# Substitutions in a minibinder against GDP-mannose pyrophosphatase

The target is a bacterial GDP-mannose pyrophosphatase: MFRVERVLARSPSTGAEHDFFCIESPSWVNVIPVTQDERIVLVRQYRHGSQSMTLEIPGGLVDPGETPADAALRELREETGFAAPRAIAVGDVNPNPALFGNRLHTFLAPGAQRVGEVMNHGTEETAVELVAIEAIPELVRSGAIDHALVLAGLYQWEILRRSGGMP

The starting minibinder: QRYRIDTDWRGDVLHAVIVADRPRSRAALERIHRWAMVISLLYLQMMGYSGEADPNARLDPARGEVTSVIRNVRRQ

Predicted starting complex, target first:
């Protein structure tokens, strides 16, 4: 469930009227799933906007009556077939403050294990890829991981790791 | 001219109710419907979903309201 409001605003300096749009959205989540052997579970998928294959952490919208942490574990299971015993909050951001008033919440999901098949039905094929945590800096540097909100979540995790505040 | 799009998403169907700030002609409401469908599909795509906008809308000129439907909403 989302709401879009079209707002007409007048510039106090020029007197010109401009149209703006404000989007009220449910919370968005993404999740950094880490296996026991220290790999991250990623999804490779085609995105129409970039017309390319992308490499992303799993994510989605929070359902009515669901907590963001539960949504993160549900999206992990649905998109990858992996489950984890819990989700640990990493941080949150506004997805794009030019348009949105909601949050993207990033979680770490340690102990991720494959427990079944990918469950969701998409219009494009996806593939699950596991990469070593040590490979993440090169994937970022090279542009192989290139989604701004994925980078935001990975960076917030890196900050916590540097401070010793994250397992 | 200010309006609001309120959506209710149930299963694979999204219902959109668009409320303008005053009464509108039927032609104006048809333009609002088309814009609301584009905006709603862009939002859905941004969130990782696709859908099929129904080209027909229920128009209420006296209330300045439009009811529109996006069908077959599914993850990309």
């Amino acid at each position: 469930m989302f709401r879009v409001e079209r707002v007409l605003a007048r510039s106090p300096s020029t007197g010109a009227e401009h149209d703006f749009f404000c989007i009220e959205s449910p919370s968005w989540v993404n999740v950094i799933p880490v296996t026991q052997d220290e790999r991250i579970v990623l999804v490779r998928q085609y995105r129409h906007g970039s017309q390319s294959m992308t490499l992303e952490i799993p994510g989605g919208l929070v359902d009515p009556g669901e907590t963001p942490a539960d949504a993160a574990l549900r999206e992990l299971r649905e998109e990858t077939g992996f489950a984890a015993p819990r989700a640990i909050a990493v941080g949150d951001v506004n997805p794009n403050p030019a348009l949105f008033g909601n949050r993207l919440h990033t979680f770490l999901a340690p102990g991720a294990q494959r427990v079944g098949e990918v469950m969701n039905h998409g219009t494009e094929e996806t593939a699950v890829e596991l990469v070593a945590i040590e490979a993440i800096p090169e994937l970022v540097r090279s542009g192989a991981i290139d989604h701004a909100l994925v980078l935001a979540g990975l960076y917030q995790w890196e900050i916590l790791r540097r401070s010793g505040g994250m397992p | 001219q200010r309006y609001r799009i309120d959506t209710d998403w149930r299963g694979d169907v999204l219902h959109a109710v668009i409320v303008a700030d005053r009464p509108r002609s039927r032609a104006a409401l048809e333009r609002i419907h088309r814009w609301a469908m584009v905006i709603s599909l862009l939002y859905l795509q941004m969130m990782g979903y696709s859908g099929e906008a129904d080209p027909n809308a229920r128009l209420d000129p006296a209330r300045g309201e439009v009811t529109s439907v996006i069908r077959n909403v599914r993850r990309q």

All structures and binding effects described here are inferred by computation, not observed in experiments.

## Step 1: Y3N and D6N

Together, Y3N and D6N leave predicted binding about unchanged. Both sit on the binder's first strand. Position 3 loses its packing against target R6 but keeps the backbone hydrogen bond to it. Position 6 trades a salt bridge with target R3 for a hydrogen bond and packing, which may be adequate compensation. The starting design remains the current lead.

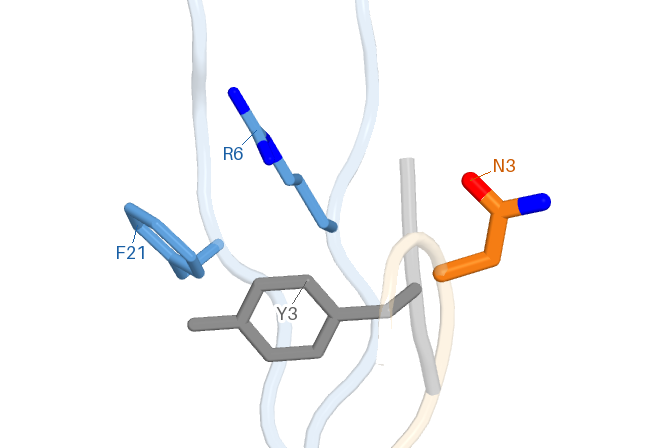
Y3N with target R6 and F21, showing the old side chain in gray, the new one in orange and target residues in blue. These views use one predicted model apiece and draw its polar contacts as dashes; some don't hold up in repeat predictions, and the text doesn't count them.

## Step 2: S40Y

The prediction for S40Y places it below the current lead. S40, on the binder's first helix, only grazes target F2, and the tyrosine variant cannot be placed reliably on the target. A likely reading is that a large ring does not fit here. Serine stays.

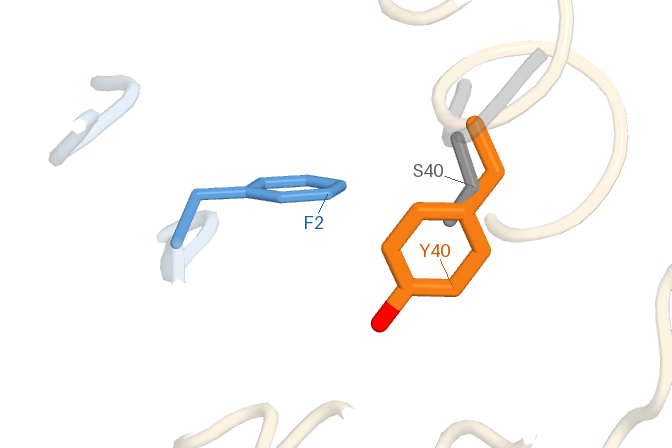
Binder S40Y beside target F2.

## Step 3: Q45L

With Q45L on the binder, predicted affinity decreases. Q45 lies on the first helix and merely brushes target loop residues H48 and G49. The leucine variant has no dependable bound model. A polar amide may suit this edge of the interface better, but such light contacts do not explain the loss. Glutamine is retained.

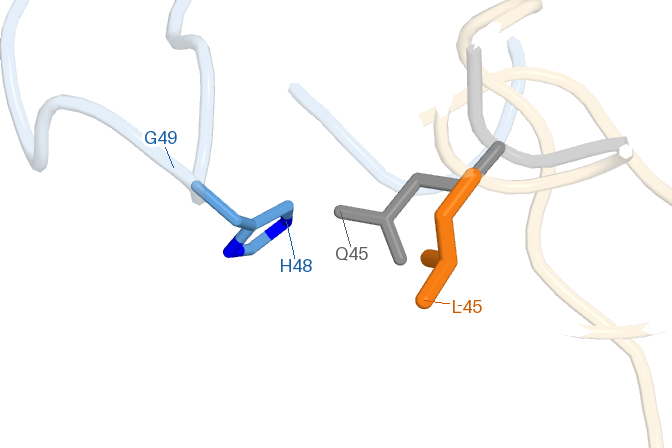
Binder Q45L near target H48 and G49.

## Step 4: Y43F and Q76R

What Y43F and Q76R produce together is weaker predicted binding. From the first helix, Y43 rests against target F2, I23, S25 and F100 and hydrogen-bonds to S25. The binder's terminal Q76 only skims the target, near R47 among others. Phenylalanine lacks tyrosine's hydroxyl and arginine adds a positive charge, but the variant's placement is uncertain and neither change can be singled out. Both are dropped.

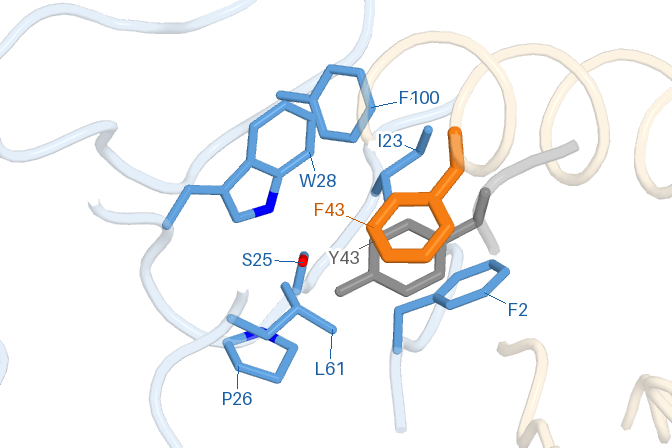
Binder Y43F among target residues including F2, I23, S25 and F100.

## Step 5: Y43L and R74S

Against the current lead, the variant with Y43L and R74S roughly ties on predicted affinity. Leucine still packs against target F2 and I23 but gives up S25 and F100, while binder M47 gains contact with F2. Binder loop position 74 stays in faint contact with target T123. The tie suggests that neither an aromatic ring nor the bond to S25 is essential at position 43. The current lead is unchanged.

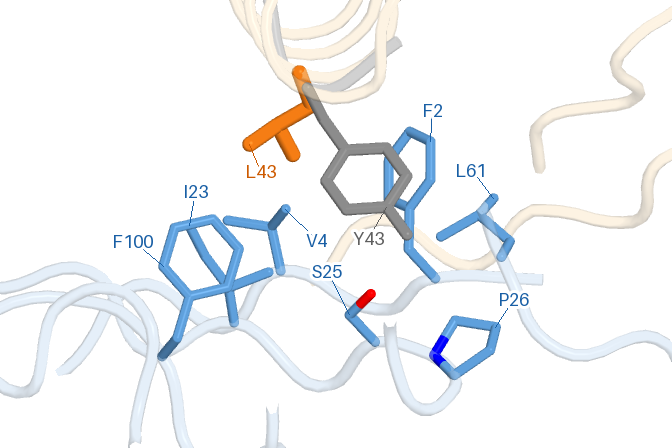
Binder Y43L with target neighbours including F2, I23, S25 and F100.

## Step 6: I39Y

I39Y is predicted to weaken binding to the target. On the first helix, I39 lies against a hydrophobic patch formed by target V4 and F21. No trustworthy complex emerges with tyrosine, whose long, rigid side chain and polar tip may fit that patch poorly. Isoleucine stays.

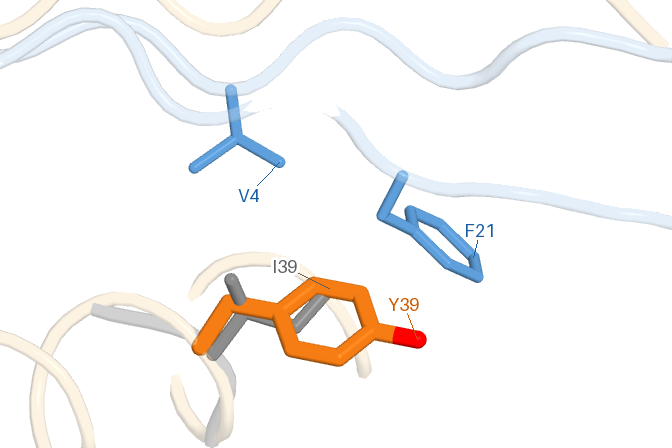
Binder I39Y against target V4 and F21.

## Step 7: Y43W

Modelling puts Y43W below the current lead, and it is set aside. Tyrosine occupies a space bordered by target F2, I23, S25 and F100. Tryptophan's double ring is plausibly too broad for it, although the variant's binding geometry is too uncertain to show a clash.

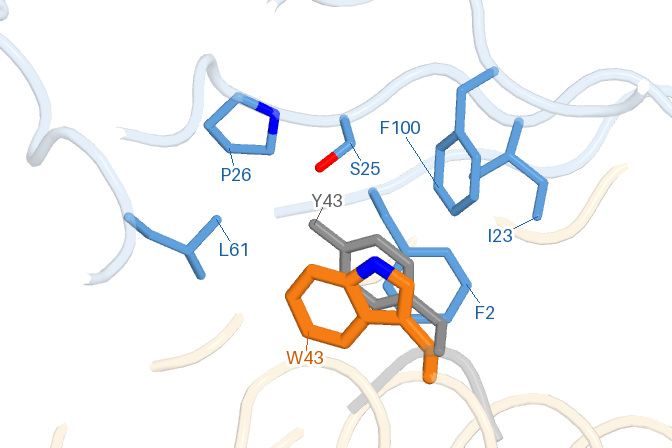
Binder Y43W amid target F2, I23, S25, P26, L61 and F100.

## Step 8: I39S

With I39S, computed affinity falls relative to the current lead. The bound arrangement is unresolved, but a small polar serine probably cannot cover target V4 and F21 as isoleucine does. Taken with step 6, this suggests that position 39 needs a medium-sized hydrophobic side chain. I39 is kept.

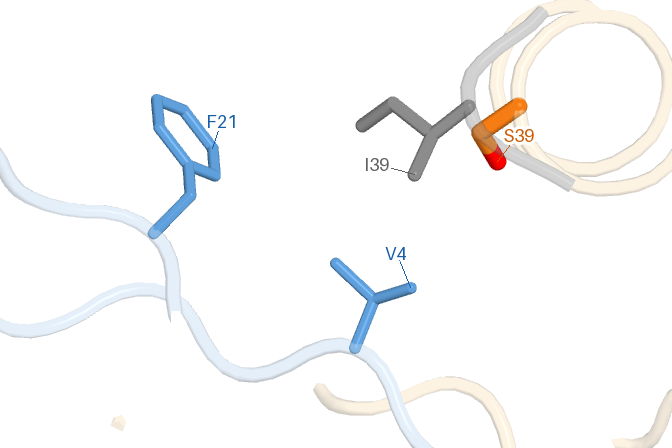
Binder I39S beside target V4 and F21.

## Step 9: D6A

D6A yields weaker predicted binding and is not kept. Alanine removes the carboxylate that pairs with target R3, and the model no longer settles on a clear complex. Compare step 1, where asparagine also lacks the charge but hydrogen-bonds to R3. Some polar partner for this arginine seems to matter.

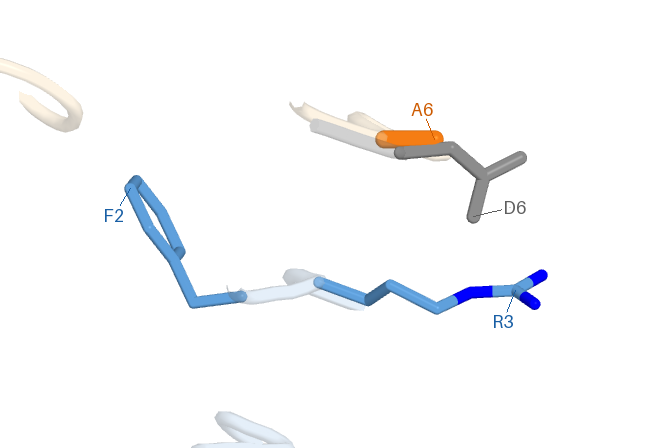
Binder D6A with target F2 and R3.

## Step 10: W9L

Against the current lead, W9L wins on predicted affinity. On the first strand, tryptophan contacts target L61, whereas leucine packs against target M1. Binder L14 and L44 also gain packing against M1, and binder T7 forms a backbone hydrogen bond with it. The smaller side chain appears to make room for the target's N-terminal methionine among hydrophobic neighbours, extending the strand pairing. This variant becomes the current lead.

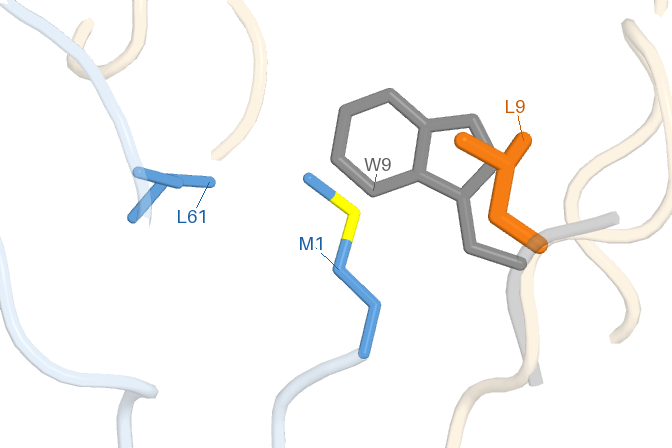
Binder W9L with target M1 and L61.

## Step 11: T7W

T7W greatly weakens predicted binding. On the first strand, T7 makes backbone hydrogen bonds with target M1 and F2 and packs against F2. The tryptophan variant has no credible docked structure. Threonine is compact and β-branched, which suits a strand, and a bulky indole may crowd the paired chains apart. T7 remains.

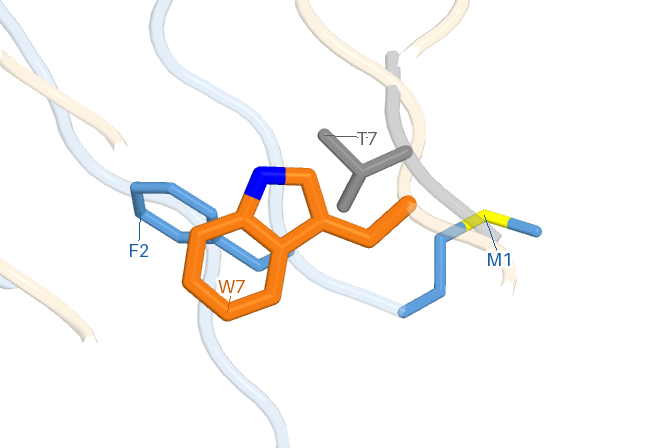
Binder T7W next to target M1 and F2.

## Step 12: Y43R

The calculation places Y43R far below the current lead, so it is discarded. Y43 now touches target M1 as well as F2, I23, S25 and F100, a mostly nonpolar setting. How the variant would sit is unclear, but burying a charge here without an acidic partner is probably costly.

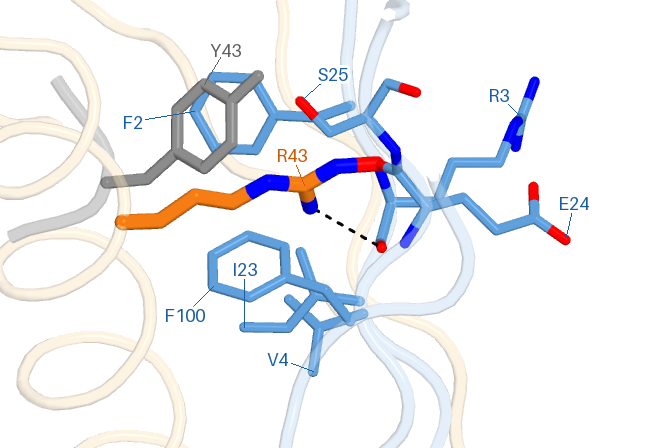
Binder Y43R among target residues including F2, I23, S25 and F100.

## Step 13: W35E

With W35E on the binder, predicted affinity increases. W35, on the first helix, makes no consistent contact with the target, whereas glutamate forms a salt bridge with target R6. That added charge pair is the likely source of the gain. E35 joins L9 in the current lead.

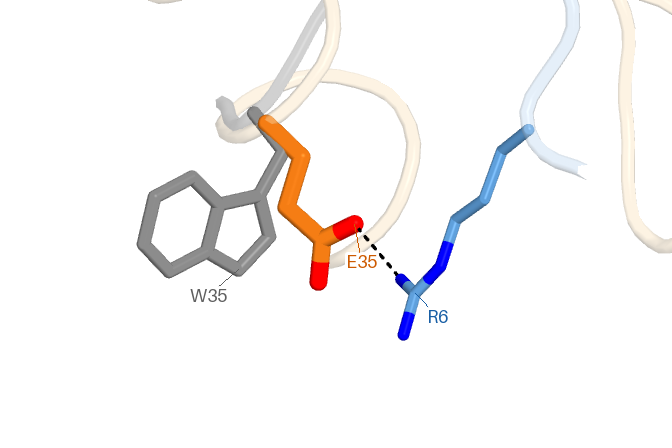
Binder W35E with target R6.

## Step 14: Y43V and Q76R

What Y43V and Q76R produce together is tighter predicted binding. Valine keeps target F2 and I23 while giving up M1, S25 and F100. Around it, binder S40 and L44 now pack against F2, and binder M47 against M1, so a smaller residue may let the helix settle closer.

Binder R76 lies near the likewise positive target R47, which offers no obvious benefit. Q76R also appears in the losing pair of step 4, but on a different background, so the two contributions cannot be separated. Both substitutions enter the current lead.

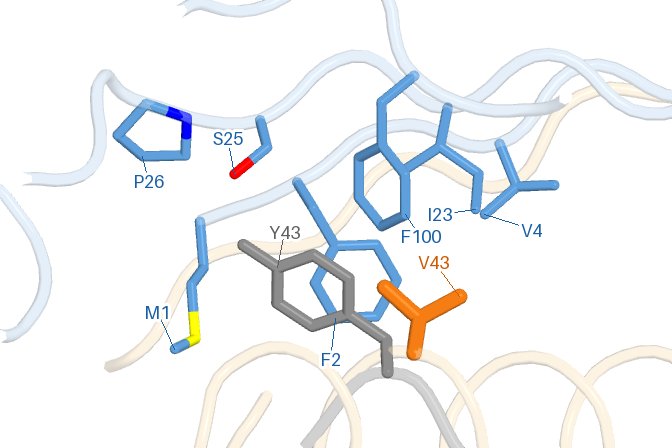
Binder Y43V with target residues including M1, F2, I23, S25 and F100.

## Step 15: D6W

Against the current lead, D6W loses on predicted affinity. Tryptophan lies against target R3 but cannot form the salt bridge. Packing is also lost between binder R4 and target R3, binder S40 and target F2, and binder M47 and target W28. Bulk seems a poor replacement for a polar interaction here, consistent with steps 1 and 9. D6 stays.

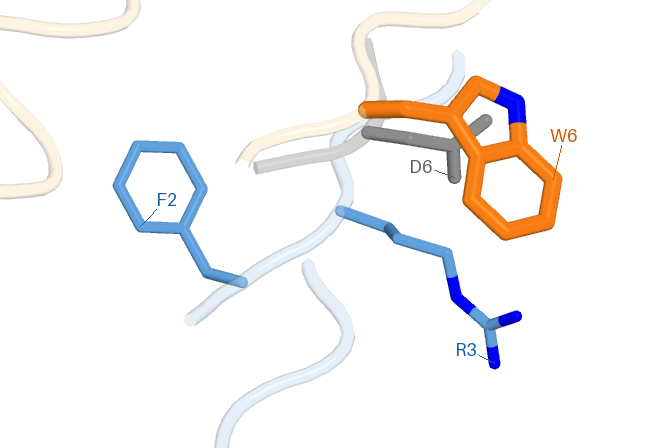
Binder D6W beside target F2 and R3.

## Step 16: I5F and R75H

I5F and R75H together weaken predicted binding. On the first strand, F5 preserves both the backbone hydrogen bond and the packing with target V4. In the binder's tail, R75 forms salt bridges with target E75 and E79 and hydrogen-bonds to the backbone of target G59, despite the nearby positive charge of target R74. The shorter, mostly neutral histidine hardly reaches those glutamates.

Elsewhere, binder S40 loses its packing against target F2, while binder D6 gains some against target R3. The lost salt bridges are a plausible cause, but an effect of I5F cannot be excluded. Neither substitution is kept.

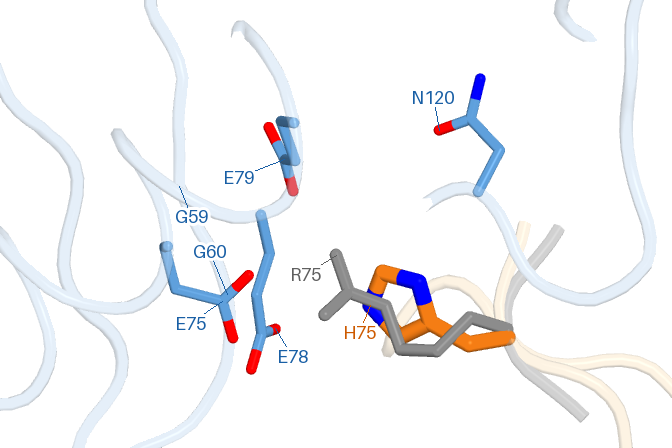
Binder R75H with target residues including G59, E75, E78 and E79.

## Step 17: Q45T

The prediction ranks Q45T below the current lead. Threonine loses glutamine's light touch on target H48 and G49, and binder M47 loses its packing against target W28. Yet new salt bridges form from binder R75 to target E78 and from binder R76 to target E124, so the contacts give no clear explanation. Since leucine also loses in step 3, glutamine's combination of length and polarity may matter. Q45 is retained.

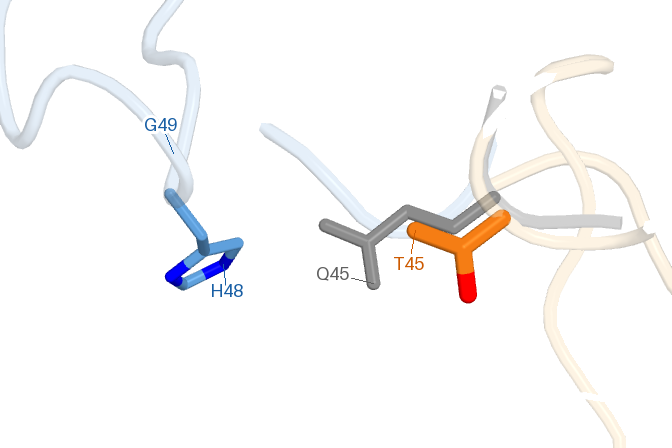
Binder Q45T near target H48 and G49.

## The resulting design

The best design of the series carries W9L, W35E, Y43V and Q76R. It ranks far above the start in predicted binding, and its interface is modelled with confidence.

Its sequence: QRYRIDTDLRGDVLHAVIVADRPRSRAALERIHREAMVISLLVLQMMGYSGEADPNARLDPARGEVTSVIRNVRRR

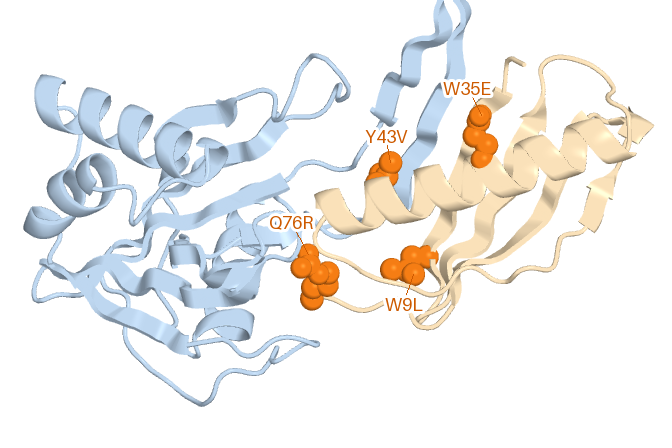
The whole final complex, with the target in pale blue, the binder in pale orange and side chains that differ from the start as orange spheres.

## What this target wants from a binder

The predictions favor a binder strand that pairs with the target's N-terminal strand through the backbone at binder positions 3, 5 and 7. They prefer threonine at 7 and leucine at 9 over tryptophan, apparently leaving room for target M1 and F2. Position 6 does best with a polar partner for target R3, such as aspartate, and worse with alanine or tryptophan.

On the binder's helix, they favor moderately sized hydrophobic residues: isoleucine at 39 against target V4 and F21, and valine at 43 against target F2 and I23, though valine is tested only alongside Q76R. Binder L14, L44 and M47 complete the packing around target M1 and F2. Serine at 40 and glutamine at 45 outrank the alternatives tried. The models disfavor tyrosine at 39 or 40, serine at 39, and tryptophan or especially arginine at 43.

Around this core, the predictions favor complementary charges: glutamate at binder position 35 for target R6 and, less certainly, arginine at binder position 75 for target E75 and E79. Overall, close fit and suitable polar partners do more for predicted binding than added aromatic bulk.